Biochemist: The target is a DUF2188 domain-containing protein from Bacillota.

Target sequence: MPYTKRDYPDSMKNLDKIVRVKAIDILNAMLKNGYDEGQAIPISISQAKEWAADASDEEKKALSKEDITKHQKTSDSARLQNADVRVSYDQEKEKWSVESEGAKQVDSYYETKKEAVTRAKEIADNRGTSVIKEKKNN

Starting minibinder: SDEEARRLIRLVSRLLRRLRRTLRRKGYSPDHPSWQAYSHHAKFARQIVKELRENGSLTDEEKDILEFTAQMLKGRIRRQ

Structural biologist: All structures and binding outcomes here are computed predictions, not assay measurements.

Biochemist: What does R78T, in the binder's third helix, do?

Structural biologist: It ranks worse than the start, so R78 stays. Neither version can be placed reliably on the target, so contacts cannot tell us why.

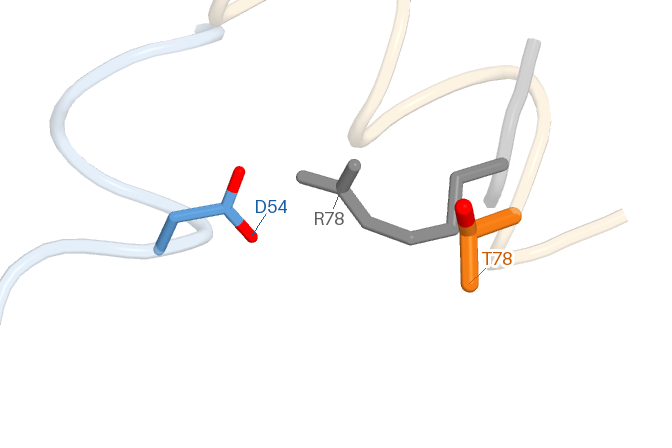
R78T near target D54, with the old side chain in gray, the new one in orange and target residues in blue. In every panel, a dashed line is a polar contact in that particular model; the text counts only contacts that most of the models share.

Biochemist: And D64A, in the same helix?

Structural biologist: That is also a poorer predicted binder than the start, and D64 is retained. Alanine removes a negative charge, but the binding geometry is uncertain with either residue.

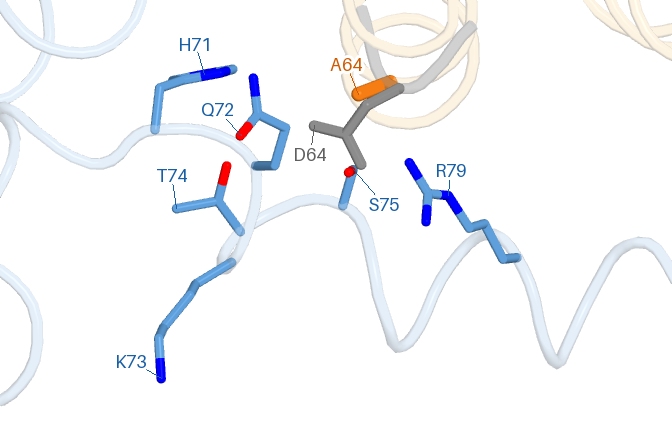
D64A with nearby target residues, including K73, T74 and R79.

Biochemist: What about reversing a charge on that helix with E61R?

Structural biologist: It ranks far better and becomes the best design so far. The binder now has a well-defined position, with R61 hydrogen bonding to the backbone of target G34. Arginine can donate to a backbone carbonyl, which glutamate cannot, and its charge may better suit a target loop that carries D36. That is an inference, since the glutamate version offers no reliable contacts to compare.

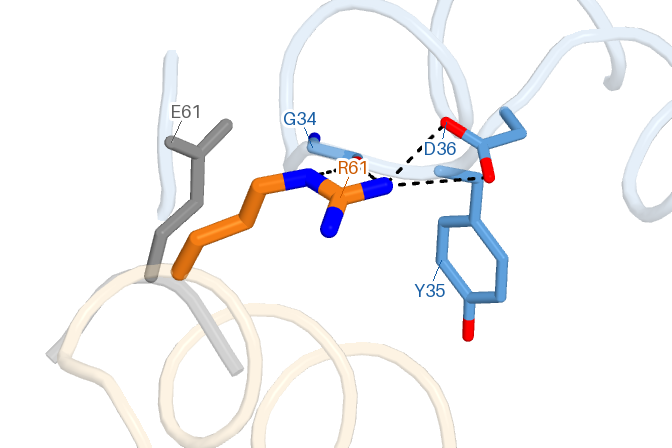
E61R beside target G34, Y35 and D36, with the old binder superimposed on the new pose.

Biochemist: With R61 in place, how does A37Q in the second helix fare?

Structural biologist: The modelled interface deteriorates, so A37 stays. Alanine rests against target S46, whereas glutamine lies against target Q47 and hydrogen bonds to E50. Meanwhile, binder H41 loses its hydrogen bond to target Q47, and binder R79 loses a salt bridge to target D54. The longer side chain probably disturbs a close fit.

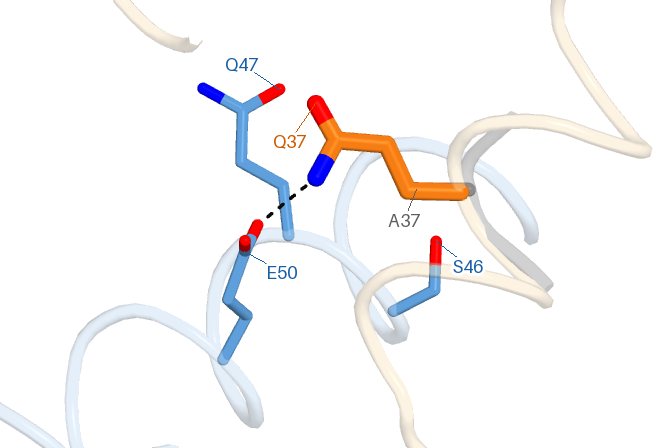
A37Q with target S46, Q47 and E50.

Biochemist: What happens with I65A, in the third helix?

Structural biologist: It ranks about the same, and I65 is kept. Isoleucine contacts target G34 and Y35. Alanine still touches Y35, preserves the backbone hydrogen bond to it, and adds a backbone-to-backbone bond with target N33. Binder R61 loses its bond to G34, but binder H40 gains bonds to target S46 and the P42 backbone, and binder A37 meets target Q47. These shifts may offset one another.

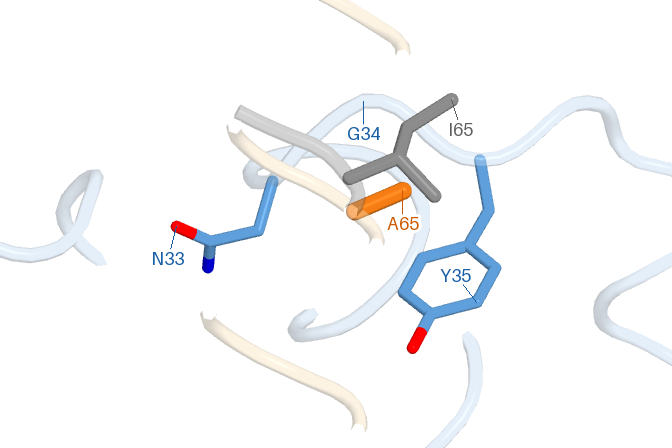
I65A with target N33, G34 and Y35.

Biochemist: And Q47R, in the binder's second helix?

Structural biologist: The mutation is computed to be neutral and is not carried forward. Glutamine hydrogen bonds to target Q39, which arginine only grazes, while binder K74 gains contact with target R127. The bond to Q39 appears dispensable.

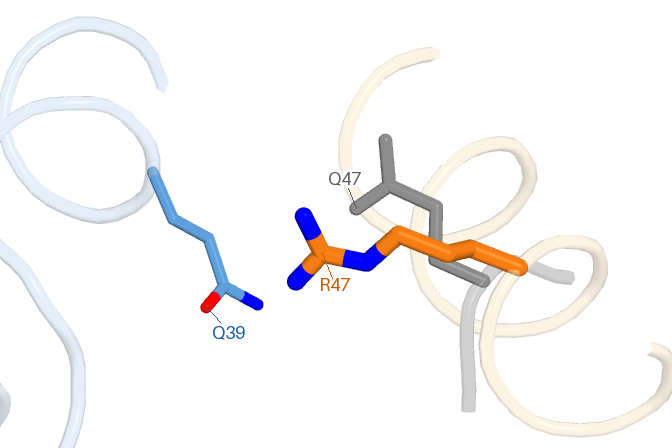
Binder mutation Q47R beside target Q39.

Biochemist: What does H40W do on that helix?

Structural biologist: Predicted binding is essentially unchanged, so H40 remains. Histidine lies against target P42 and I43, and tryptophan keeps only P42. Elsewhere, binder A37 reaches target Q47 and binder E67 forms a salt bridge with target R79, without a net benefit.

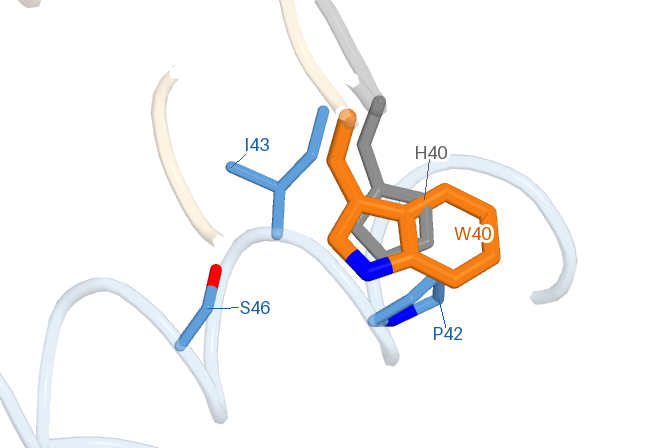
H40W with target P42, I43 and S46.

Biochemist: How about R14E, in the first helix?

Structural biologist: It ranks level with the best design so far, which keeps R14. Arginine makes a salt bridge with target D84 and a hydrogen bond to S130, while glutamate just brushes G128. New contacts may compensate: binder L11 meets target G128, binder R18 bonds to the backbone of target D125, and binder K74 leans on target R127.

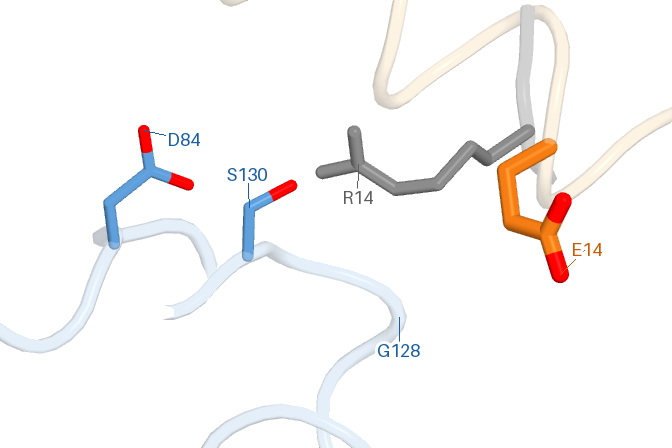
R14E with target D84, G128 and S130.

Biochemist: Back at binder position 40, what about H40Y?

Structural biologist: This step makes no appreciable difference to the ranking and is not adopted. Tyrosine covers target P42 and I43 just as histidine does. Taken with tryptophan, that suggests the spot accepts rings of different sizes without rewarding extra bulk.

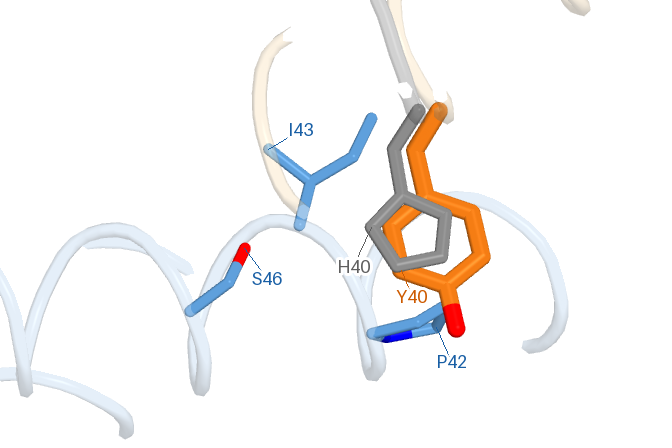
H40Y with target P42, I43 and S46.

Biochemist: And next door, H41S?

Structural biologist: That is a far poorer predicted binder, so H41 stays. Histidine sits against target I43 and hydrogen bonds to target Q47. With serine, the binder no longer has a dependable placement. Serine can hydrogen bond too, but is probably too short to supply either the reach or the surface of the ring.

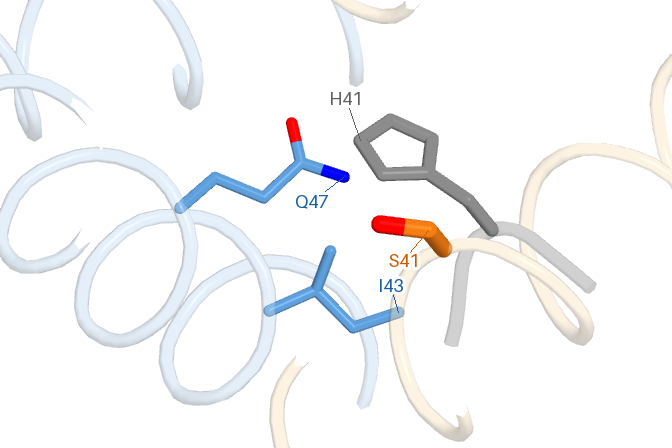
H41S with target I43 and Q47.

Biochemist: What comes of K74R, in the third helix?

Structural biologist: The modelled interface improves, and K74R joins E61R in the best design so far. Lysine already hydrogen bonds to target N82 and the backbones of Q81 and R127. Arginine keeps those bonds and also presses against Q81 and R127. On the binder's first helix, L11 and R14 gain contact with target G128, and R18 bonds to the backbone of target D125. The charge is unchanged, so the broad, flat guanidinium group probably fits this site more fully.

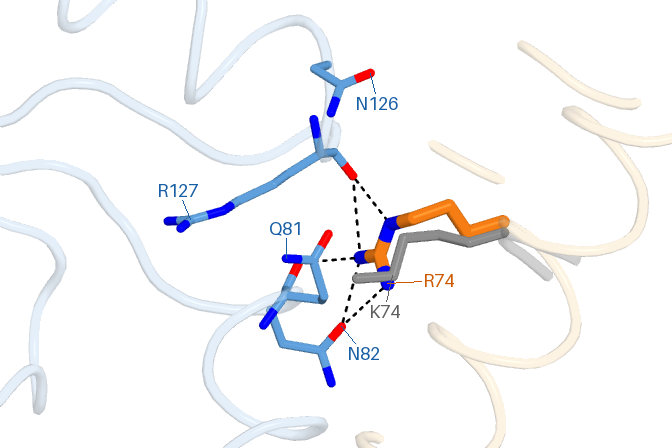
K74R with target Q81, N82, N126 and R127.

Biochemist: From there, what about R79Y, near the end of the binder's third helix?

Structural biologist: It ranks far worse and is dropped. Arginine only skims target W51 and D54, and tyrosine settles against D54. However, binder D64 loses its packing against target K73, and binder E67 its hydrogen bond to target N82. A positive charge near the acidic D54 may help position the helix, though the local contacts hardly explain so large a decline.

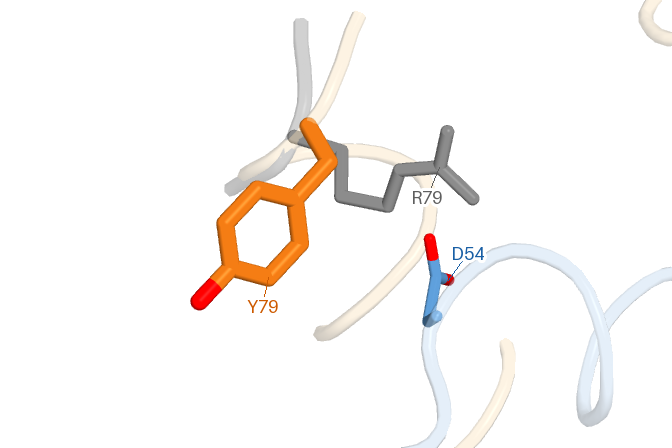
Binder mutation R79Y beside target D54, with the old binder superimposed on the new pose.

Biochemist: How does R74Q compare with the best design so far?

Structural biologist: It is computed to be unfavorable, so R74 stays. Glutamine retains the hydrogen bonds to target Q81, N82 and R127 but loses the close packing, and binder L11 parts from target G128. Lysine, glutamine and arginine all bond to the same partners, which points to packing as arginine's advantage.

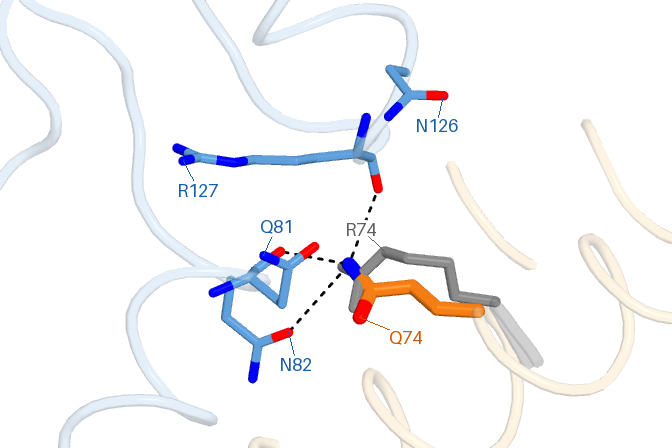
R74Q with target Q81, N82, N126 and R127.

Biochemist: What does D64Q do?

Structural biologist: It gives a poorer predicted binder and is set aside. Aspartate nestles against target K73 and forms salt bridges with target K73 and R79. Glutamine touches target K73 and N33 and bonds to the K32 backbone, but cannot pair charges. Binder L11 and R14 also lose their packing against target G128, and binder E67 its bond to target N82. Alanine ranks worse here too, in the starting design, consistent with a need for negative charge.

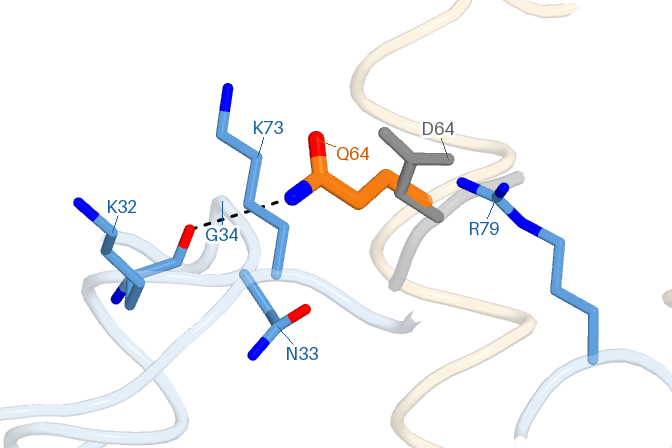
D64Q with target K32, N33, G34, K73 and R79.

Biochemist: And Q71W, also in the third helix?

Structural biologist: The modelled interface deteriorates sharply, so Q71 is kept. Glutamine makes only glancing contact with target T74, A78, R79 and N82, and tryptophan only with N82. The contacts don't account for the size of the effect; perhaps there is no room for a rigid indole ring.

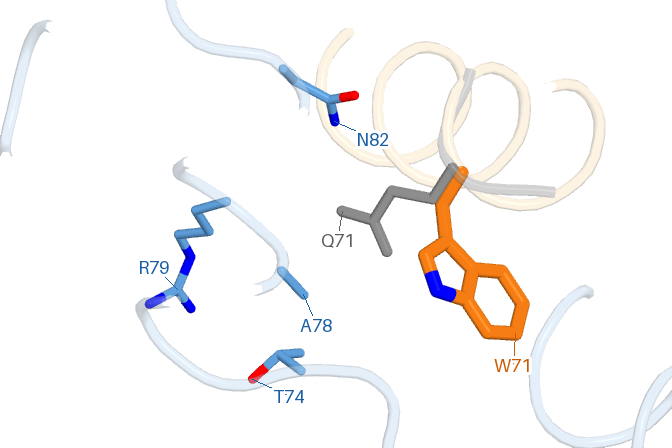
Q71W with target T74, A78, R79 and N82.

Biochemist: What about R18Y, in the first helix?

Structural biologist: It ranks worse, and R18 remains. Arginine hydrogen bonds to the backbone of target D125, whereas tyrosine finds no lasting partner. Binder L11 and R14 also stop packing against target G128, so R18 may help hold the first helix near that loop.

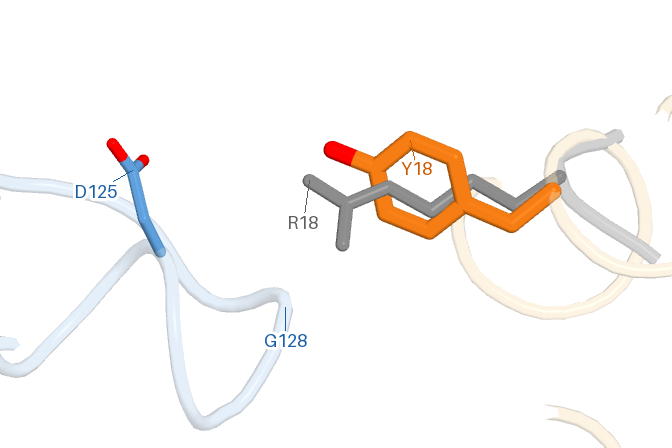
R18Y with target D125 and G128.

Biochemist: Which design is best overall?

Structural biologist: E61R+K74R, a far better predicted binder than the start, with a confidently modelled interface.

Its sequence: SDEEARRLIRLVSRLLRRLRRTLRRKGYSPDHPSWQAYSHHAKFARQIVKELRENGSLTDREKDILEFTAQMLRGRIRRQ

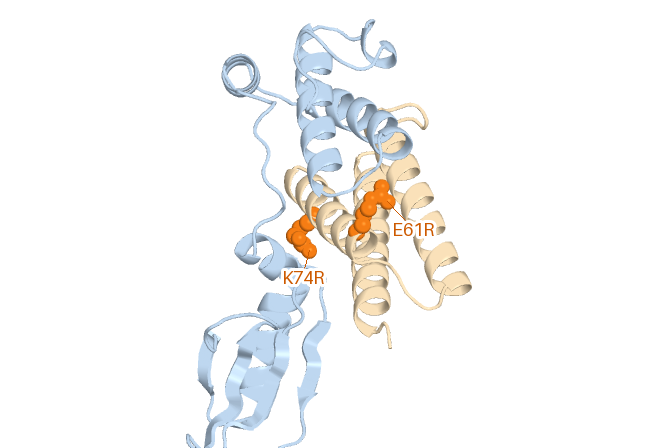
The whole final complex, with the target in pale blue, the binder in pale orange and the side chains of R61 and R74 as orange spheres.

Biochemist: So what does this target want from a binder?

Structural biologist: The predictions favor arginines that reach the target's backbone: binder R61 at G34, R74 at Q81 and R127, and R18 at D125. They also favor aspartate at binder position 64, facing target K73 and R79, a small residue at 37, and histidine at 41 for both packing and hydrogen bonding.

In the final model, binder F68 and M72 add nonpolar contact around target M30, and binder S34, R76 and Q80 engage target E50, although no mutation tests these. Binder positions 14, 40, 47 and 65 tolerate the replacements tried.

The changes to avoid most in the binder, by these predictions, are serine at 41, tryptophan at 71 and tyrosine at 79, even though Q71 and R79 scarcely contact the target. Neutralizing D64, lengthening A37 to glutamine, and the replacements tried for R18, R74 and R78 are also computed to be unfavorable.